Side-chain substitutions in a minibinder against a clostridial DUF3343 protein

The surface covered by this binder consisted mainly of one face of a target helix and the beta strands beside it, with a few neighbouring loop residues. It mixed hydrophobic side chains with arginines and lysines. The target was a DUF3343 domain-containing protein from Clostridia, and the sequence used may represent only one domain of it.

Target sequence: MNRLIIKVGSVTFALKARDILSARNIRSFVRKTPNPSKGEGCGYSLVVPNATESVIGVLRLSGIEILETQWEK

The starting design, an 84-residue minibinder: SEEEEEEELESEEARAFVDRVTEKLNRMQSKIVKEFVKKYGFDAEELMKDSRLAQRKLREKDPELYRKWRRAEREVEREIAAFQ

Co-folded model of the target and the binder:
Amino acid sequence: MNRLIIKVGSVTFALKARDILSARNIRSFVRKTPNPSKGEGCGYSLVVPNATESVIGVLRLSGIEILETQWEK
Amino acid sequence: SEEEEEEELESEEARAFVDRVTEKLNRMQSKIVKEFVKKYGFDAEELMKDSRLAQRKLREKDPELYRKWRRAEREVEREIAAFQ
């Protein structure tokens, strides 16, 4: 069970990333990130349950700016 | 553990809502990019495929269109906050 958290800098990137993964039958959902890191404002995260490493590559190739990634559980 | 994963899945109502606001934001921002490429002669296909590039060029070349882009984002952000 590998949950991937992908931090992005705007609602535009969060929603487009979700759309991109949905087109590939990869489930994800958007949540607001209330704890901005140094130099960041309010942000958004994409939660991808049961993710593989390919998710990160797909999003980068699709023009999504990823600020941070975190694997959980 | 599978039950924990199911608890994090979006409800059908939330998924439909997010799909709807995603389509709305895409429509608003696509109109802005089309106006931008018509005004400056950029490649529409390139900018439509790459939101990071489109946002950067808007910010650099046309602050008024960039403000419209940001306004579209704020509108969708308000809808998301109200849904929750």

All structures and effects on binding described here were computed, and none was tested in an experiment. Each candidate carried one substitution and was compared with the running best, initially the starting design.

Candidate 1. When asparagine 26 to lysine was introduced into the binder's first helix, predicted binding held steady. Asn26 had hydrogen-bonded to the target's Lys16, whereas the lysine formed a salt bridge with the target's Asp19, and binder Ser51 picked up a hydrogen bond to Lys16. Trading one exposed polar interaction for another apparently came out even, and the starting design stayed in place.

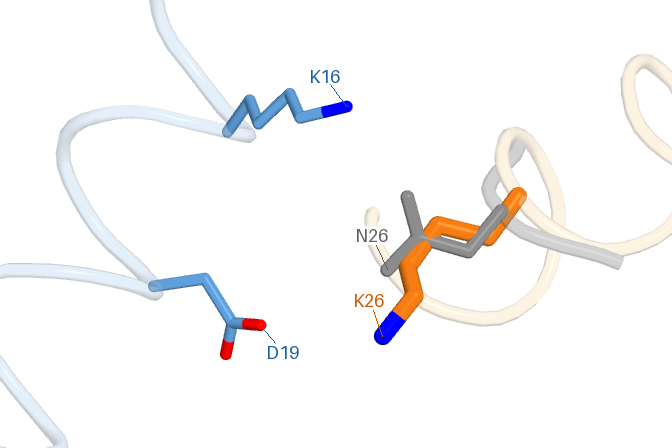
Asparagine 26 to lysine beside target Lys16 and Asp19, with the old side chain in gray, the new one in orange and target residues in blue. In every panel, a dashed line is a polar contact in that particular model; a bond that most other predictions lack is treated as absent in the text.

Candidate 2. Modelled engagement of the target by the valine 18 to isoleucine variant was essentially unchanged. Both side chains, on the first helix, rested against the target's Arg18, whose long aliphatic stem can partner a hydrophobic group. The extra carbon was accommodated but made no new contact, so valine was retained.

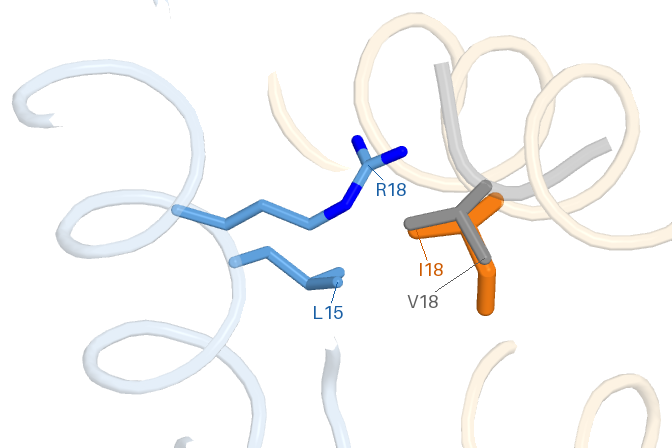
Valine 18 to isoleucine, with target Leu15 and Arg18.

Candidate 3. The predicted grip of the arginine 15 to glutamine variant on the target tightened. On the first helix, the binder's Arg15 had sat close to the target's Arg18 and Arg27, placing positive charge next to positive charge. Neutral glutamine instead hydrogen-bonded to that Arg18 and lay against target Phe29, while binder Glu6 gained a salt bridge to target Arg31. Replacing repulsion with a hydrogen bond was the likely benefit, and this became the running best.

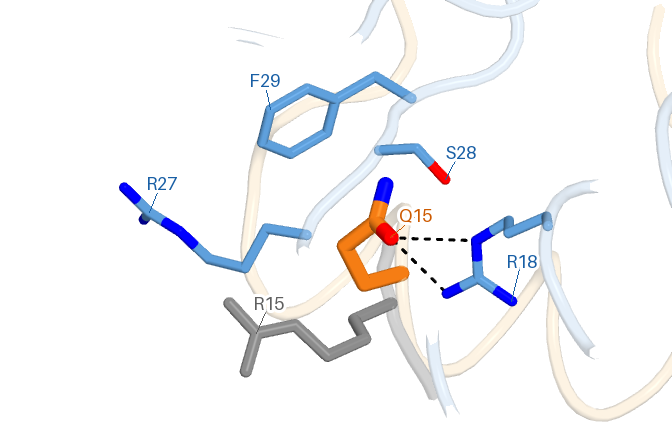
Arginine 15 to glutamine, with target Arg18, Arg27, Ser28 and Phe29.

Candidate 4. Changing leucine 25 to serine greatly diminished computed binding. Leu25, further along the first helix, had rested on the target's Thr12. With serine, the complex could not be modelled reliably, leaving no new contacts to inspect. A small polar side chain probably could not supply the leucine's hydrophobic coverage, and leucine stayed.

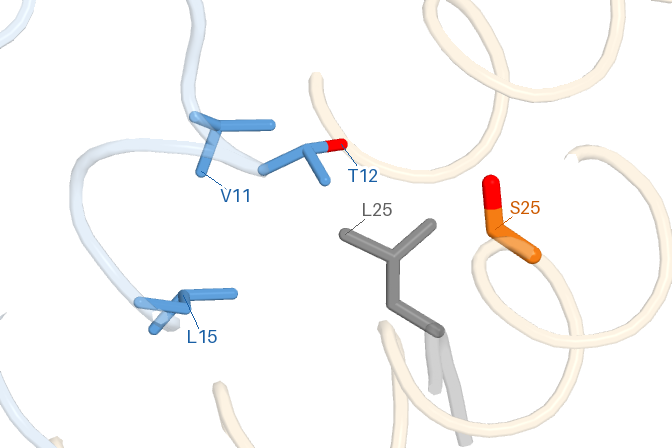
Leucine 25 to serine, with target Val11, Thr12 and Leu15.

Candidate 5. With alanine 81 to glutamate, the binder was predicted to bind the target more avidly. The alanine, near the end of the fourth helix, had only grazed the target's Lys32, but glutamate had the reach and charge to form a salt bridge with it. That plausibly explained the gain, although the bridge between binder Glu6 and target Arg31 disappeared. Glu81 joined Gln15 in the running best.

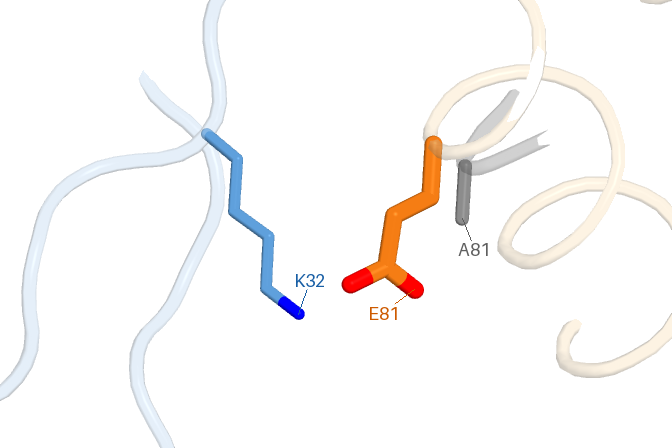
Alanine 81 to glutamate, with target Lys32.

Candidate 6. Applied to this binder, aspartate 19 to glutamate was predicted to be detrimental to binding. The binder's Asp19, on the first helix, had formed a salt bridge with the target's Arg18. Glutamate hardly reached that arginine, and the hydrogen bond to it from the backbone of binder Gln15 was lost too. Since the charge was the same, the extra methylene presumably spoiled the geometry. Aspartate was kept.

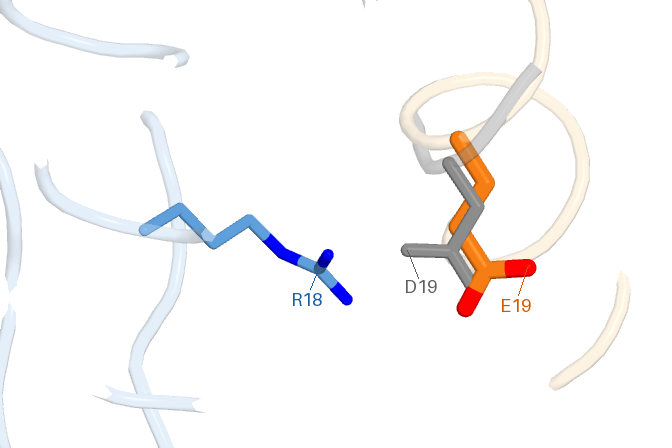
Aspartate 19 to glutamate, with target Arg18.

Candidate 7. When threonine 22 to proline was introduced, predicted binding declined steeply. Thr22 had sat against the target's Leu15 from the middle of the first helix, and the proline variant gave no trustworthy bound arrangement. Proline lacks the backbone amide hydrogen needed for helical hydrogen bonding, so it may have distorted a helix that carried much of the interface. It was discarded.

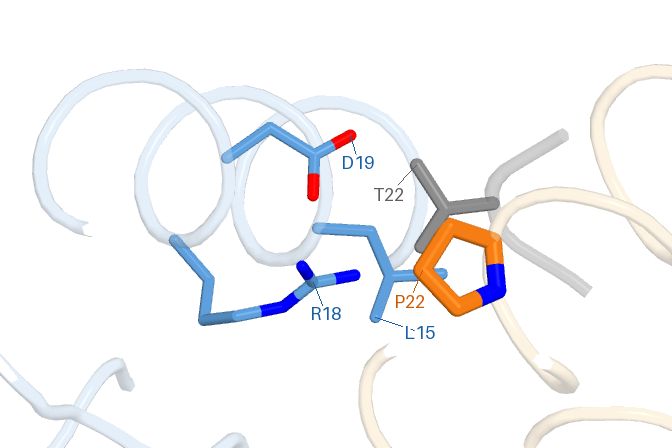
Threonine 22 to proline, with target Leu15, Arg18 and Asp19.

Candidate 8. Computed engagement of the target by the threonine 22 to isoleucine variant waned sharply. Again, no reliable complex emerged. Isoleucine might seem a natural partner for the target's Leu15, and it fits in a helix far more readily than proline, so helix breaking could not account for both results. The site may have needed threonine's compact size or its hydroxyl, which both replacements lacked. Thr22 remained.

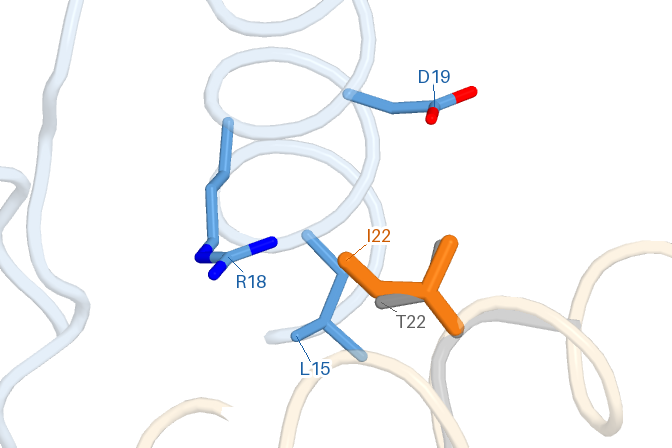
Threonine 22 to isoleucine, with target Leu15, Arg18 and Asp19.

Candidate 9. The modelled grip of the glutamate 81 to arginine variant neither tightened nor loosened appreciably. Reversing the charge removed the salt bridge to target Lys32, leaving only glancing contact with that lysine and target Tyr44. Meanwhile, binder Glu6 regained its bridge to target Arg31, and binder Glu7 made a backbone hydrogen bond with Lys32. These gains may have compensated, and they suggested that the bridge from position 81 was dispensable. Glutamate stayed in the running best.

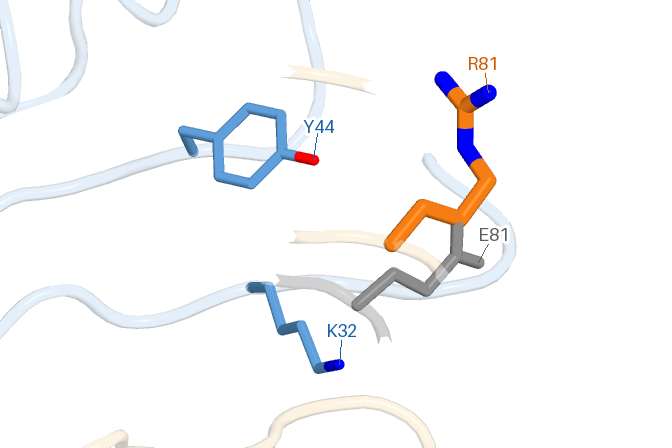
Glutamate 81 to arginine, with target Lys32 and Tyr44.

Candidate 10. Exchanging glutamate 10 for isoleucine greatly diminished predicted binding. Both residues, in the loop before the first helix, lay against the target's Phe29. The backbone of binder Gln15 lost its hydrogen bond to target Arg18, while binder Glu6 and Glu73 gained contacts with target Arg31 and Thr12, respectively. These changes did not explain so large a drop, though losing a negative charge near the target's arginines may have contributed. Glu10 was retained.

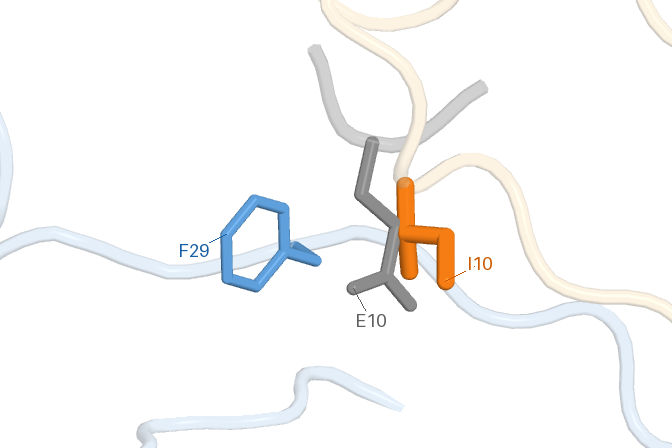
Glutamate 10 to isoleucine, with target Phe29.

Candidate 11. With glutamate 73 to glutamine, the binder was expected to bind far less avidly. From the fourth helix, Glu73 had leaned on the target's Val11 and hydrogen-bonded to its Thr12, but the glutamine variant could not be placed with confidence. The two side chains are nearly the same shape, which pointed to the carboxylate itself. Val11 and Thr12 lie at the start of a target helix, where a negative hydrogen-bond acceptor is often well suited. Glutamate was kept.

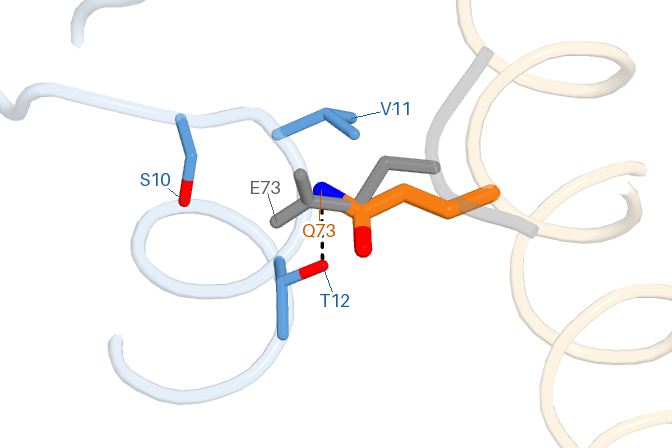
Glutamate 73 to glutamine, with target Ser10, Val11 and Thr12.

Candidate 12. Applied to the fourth helix, isoleucine 80 to lysine was predicted to be highly detrimental. Ile80 had nestled against the target's Tyr44, and with lysine the binding arrangement became uncertain. The substitution probably forced a charge into a hydrophobic patch, close to the target's positively charged Lys32. It was not carried forward.

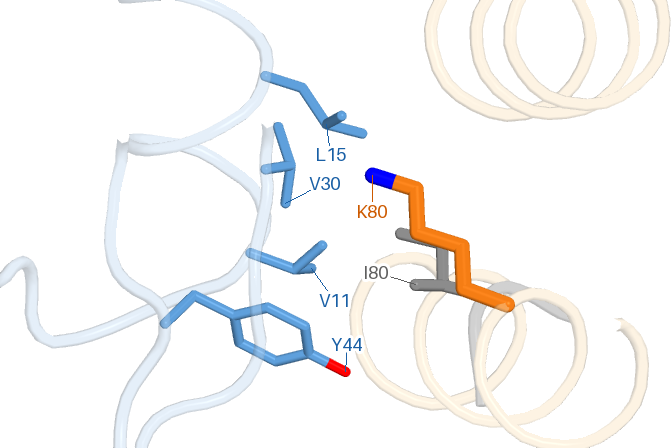
Isoleucine 80 to lysine, with the variant laid onto the earlier design's pose beside target Val11, Leu15, Val30 and Tyr44.

Candidate 13. When glutamate 77 to valine was introduced, computed binding fell a long way. Glu77, also on the fourth helix, had lain against the target's Val11 and Tyr44, and valine yielded no dependable complex. Although those partners have hydrophobic surfaces, a short branched side chain may have failed to span them, and valine is also a poorer helix former. Loss of charge could have mattered as well. Glu77 stayed.

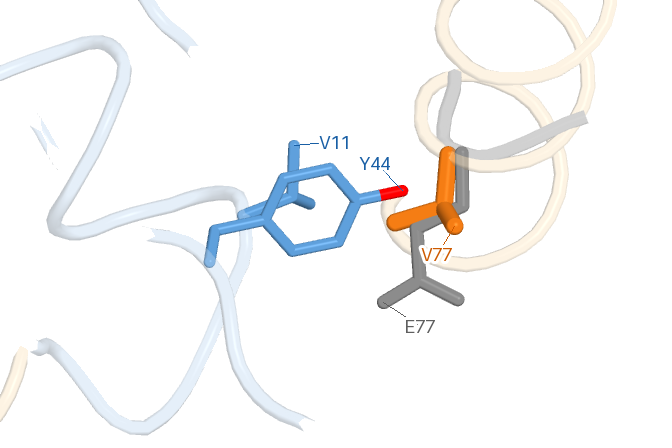
Glutamate 77 to valine, with the variant laid onto the earlier design's pose beside target Val11 and Tyr44.

Candidate 14. Predicted engagement of the target by the glutamate 6 to tyrosine variant intensified. In the running best, Glu6 in the binder's N-terminal loop had no consistent partner. Tyrosine lay against the target's Arg31, a favourable pairing for an aromatic ring. Binder Glu7 also gained a backbone hydrogen bond with target Lys32, and binder Glu8 gained a salt bridge to target Arg3 and contact with target Phe29, which binder Gln15 released. The ring seemed to settle the loop along the target's strand, and this became the running best.

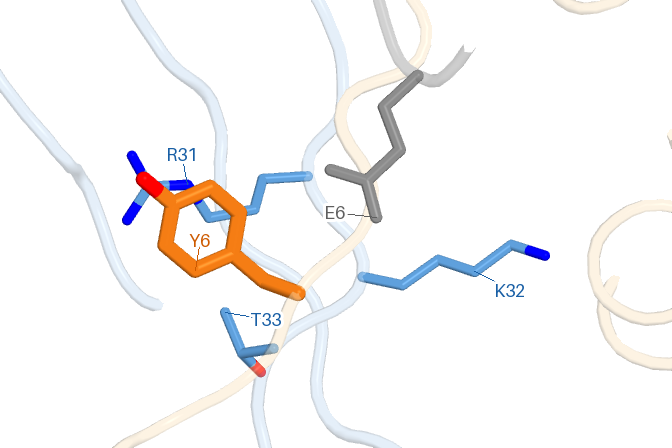
Glutamate 6 to tyrosine, with the old binder laid onto the new pose beside target Arg31, Lys32 and Thr33.

Candidate 15. The computed grip of the valine 18 to glutamine variant loosened. Valine had simply rested on the target's Arg18. Glutamine kept that contact, added a hydrogen bond to it, touched target Phe29 and Val30, and hydrogen-bonded to the Val30 backbone. However, the binder shifted. Its Tyr6 and Leu9 found new contacts, but its Glu7 lost the backbone bond to target Lys32 and its Glu8 let go of target Arg3 and Phe29. The local gains apparently cost more in the loop than they were worth, so valine stayed.

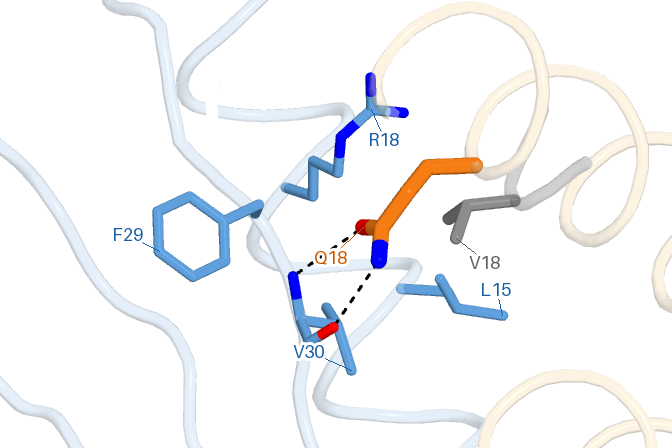
Valine 18 to glutamine, with target Leu15, Arg18, Phe29 and Val30.

Candidate 16. Swapping valine 21 for leucine preserved predicted binding. Either residue, on the first helix, only brushed the target's Leu15. Elsewhere, binder Val76 gained contact with target Val11, and binder Asn26 lost a hydrogen bond to target Asp19. The position appeared peripheral enough to tolerate a larger hydrophobic group without profiting from it, and Val21 was kept.

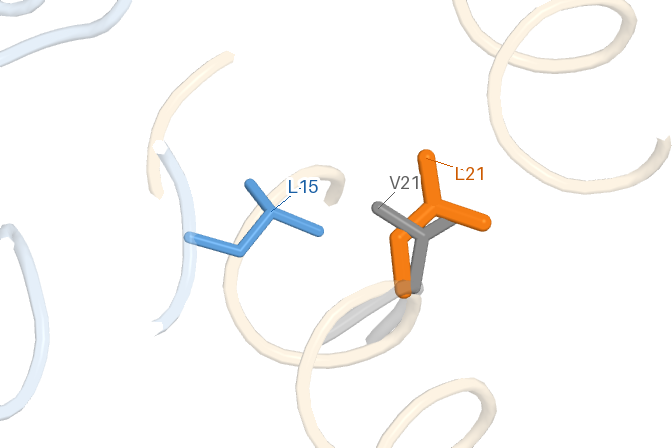
Valine 21 to leucine, with target Leu15.

Candidate 17. With glutamate 8 to tryptophan, the binder was predicted to bind less avidly. Glu8, in the N-terminal loop, had formed salt bridges with the target's Arg3 and Arg31 and lain against Phe29 and Arg31. Tryptophan found no lasting partner. Binder Glu3 took over the bridge to Arg3, and binder Tyr6 moved from Arg31 to target Val47, but the backbone bonds from binder Glu7 and Leu9 to target Lys32 and Val30 were lost. Removing the acidic anchor probably unseated the loop, and Glu8 was retained.

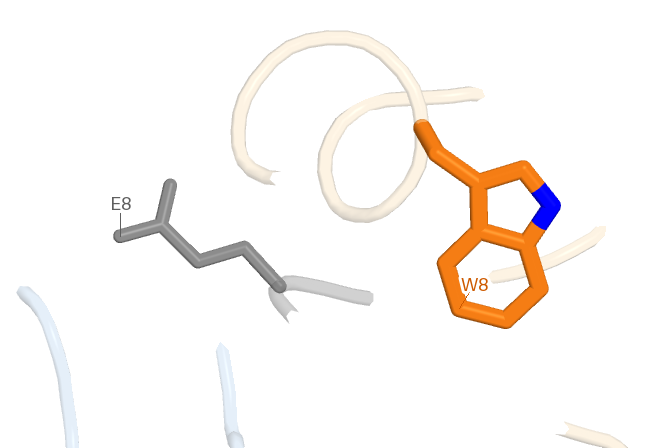
Glutamate 8 to tryptophan, with the old binder laid onto the new pose and no target residue close enough to draw.

The best design overall was candidate 14, which combined arginine 15 to glutamine, alanine 81 to glutamate and glutamate 6 to tyrosine. Its predicted binding was far better than the starting design's, and its interface was modelled with confidence, although the Glu81 salt bridge was no longer among its main contacts.

Final sequence: SEEEEYEELESEEAQAFVDRVTEKLNRMQSKIVKEFVKKYGFDAEELMKDSRLAQRKLREKDPELYRKWRRAEREVEREIEAFQ

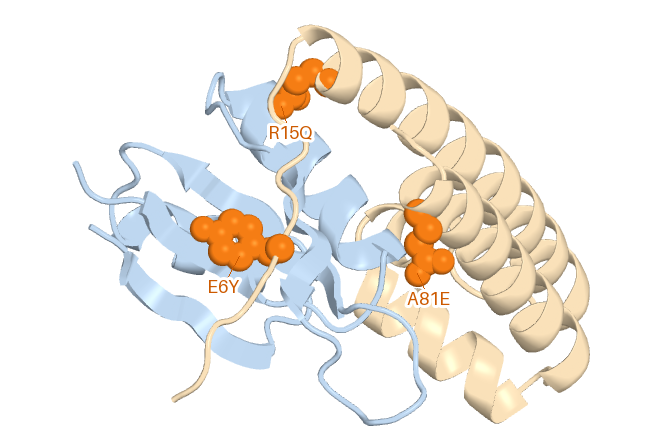
The whole final complex, with the target in pale blue, the binder in pale orange and side chains that differ from the start as orange spheres.

Along the target's basic strand surface, the predictions favoured a binder loop held by backbone hydrogen bonds to target Val30 and Lys32, with an aromatic ring at binder position 6 and glutamates at 8 and 10. Around target Arg18, they favoured a small hydrophobic residue at binder position 18, the short aspartate at 19, and neutral glutamine over arginine at 15.

Over the target's Val11, Thr12, Leu15 and Tyr44, the predictions were least forgiving. They favoured keeping the binder's compact Thr22, hydrophobic Leu25 and Ile80, and long, acidic Glu73 and Glu77, while binder positions 21, 26 and 81 allowed more freedom. They argued against proline within the first helix, positive charge facing the target's arginines or its hydrophobic patch, hydrophobic replacements for the interface glutamates at 8, 10 and 77, and extra local contacts that pulled the loop off the target's strand.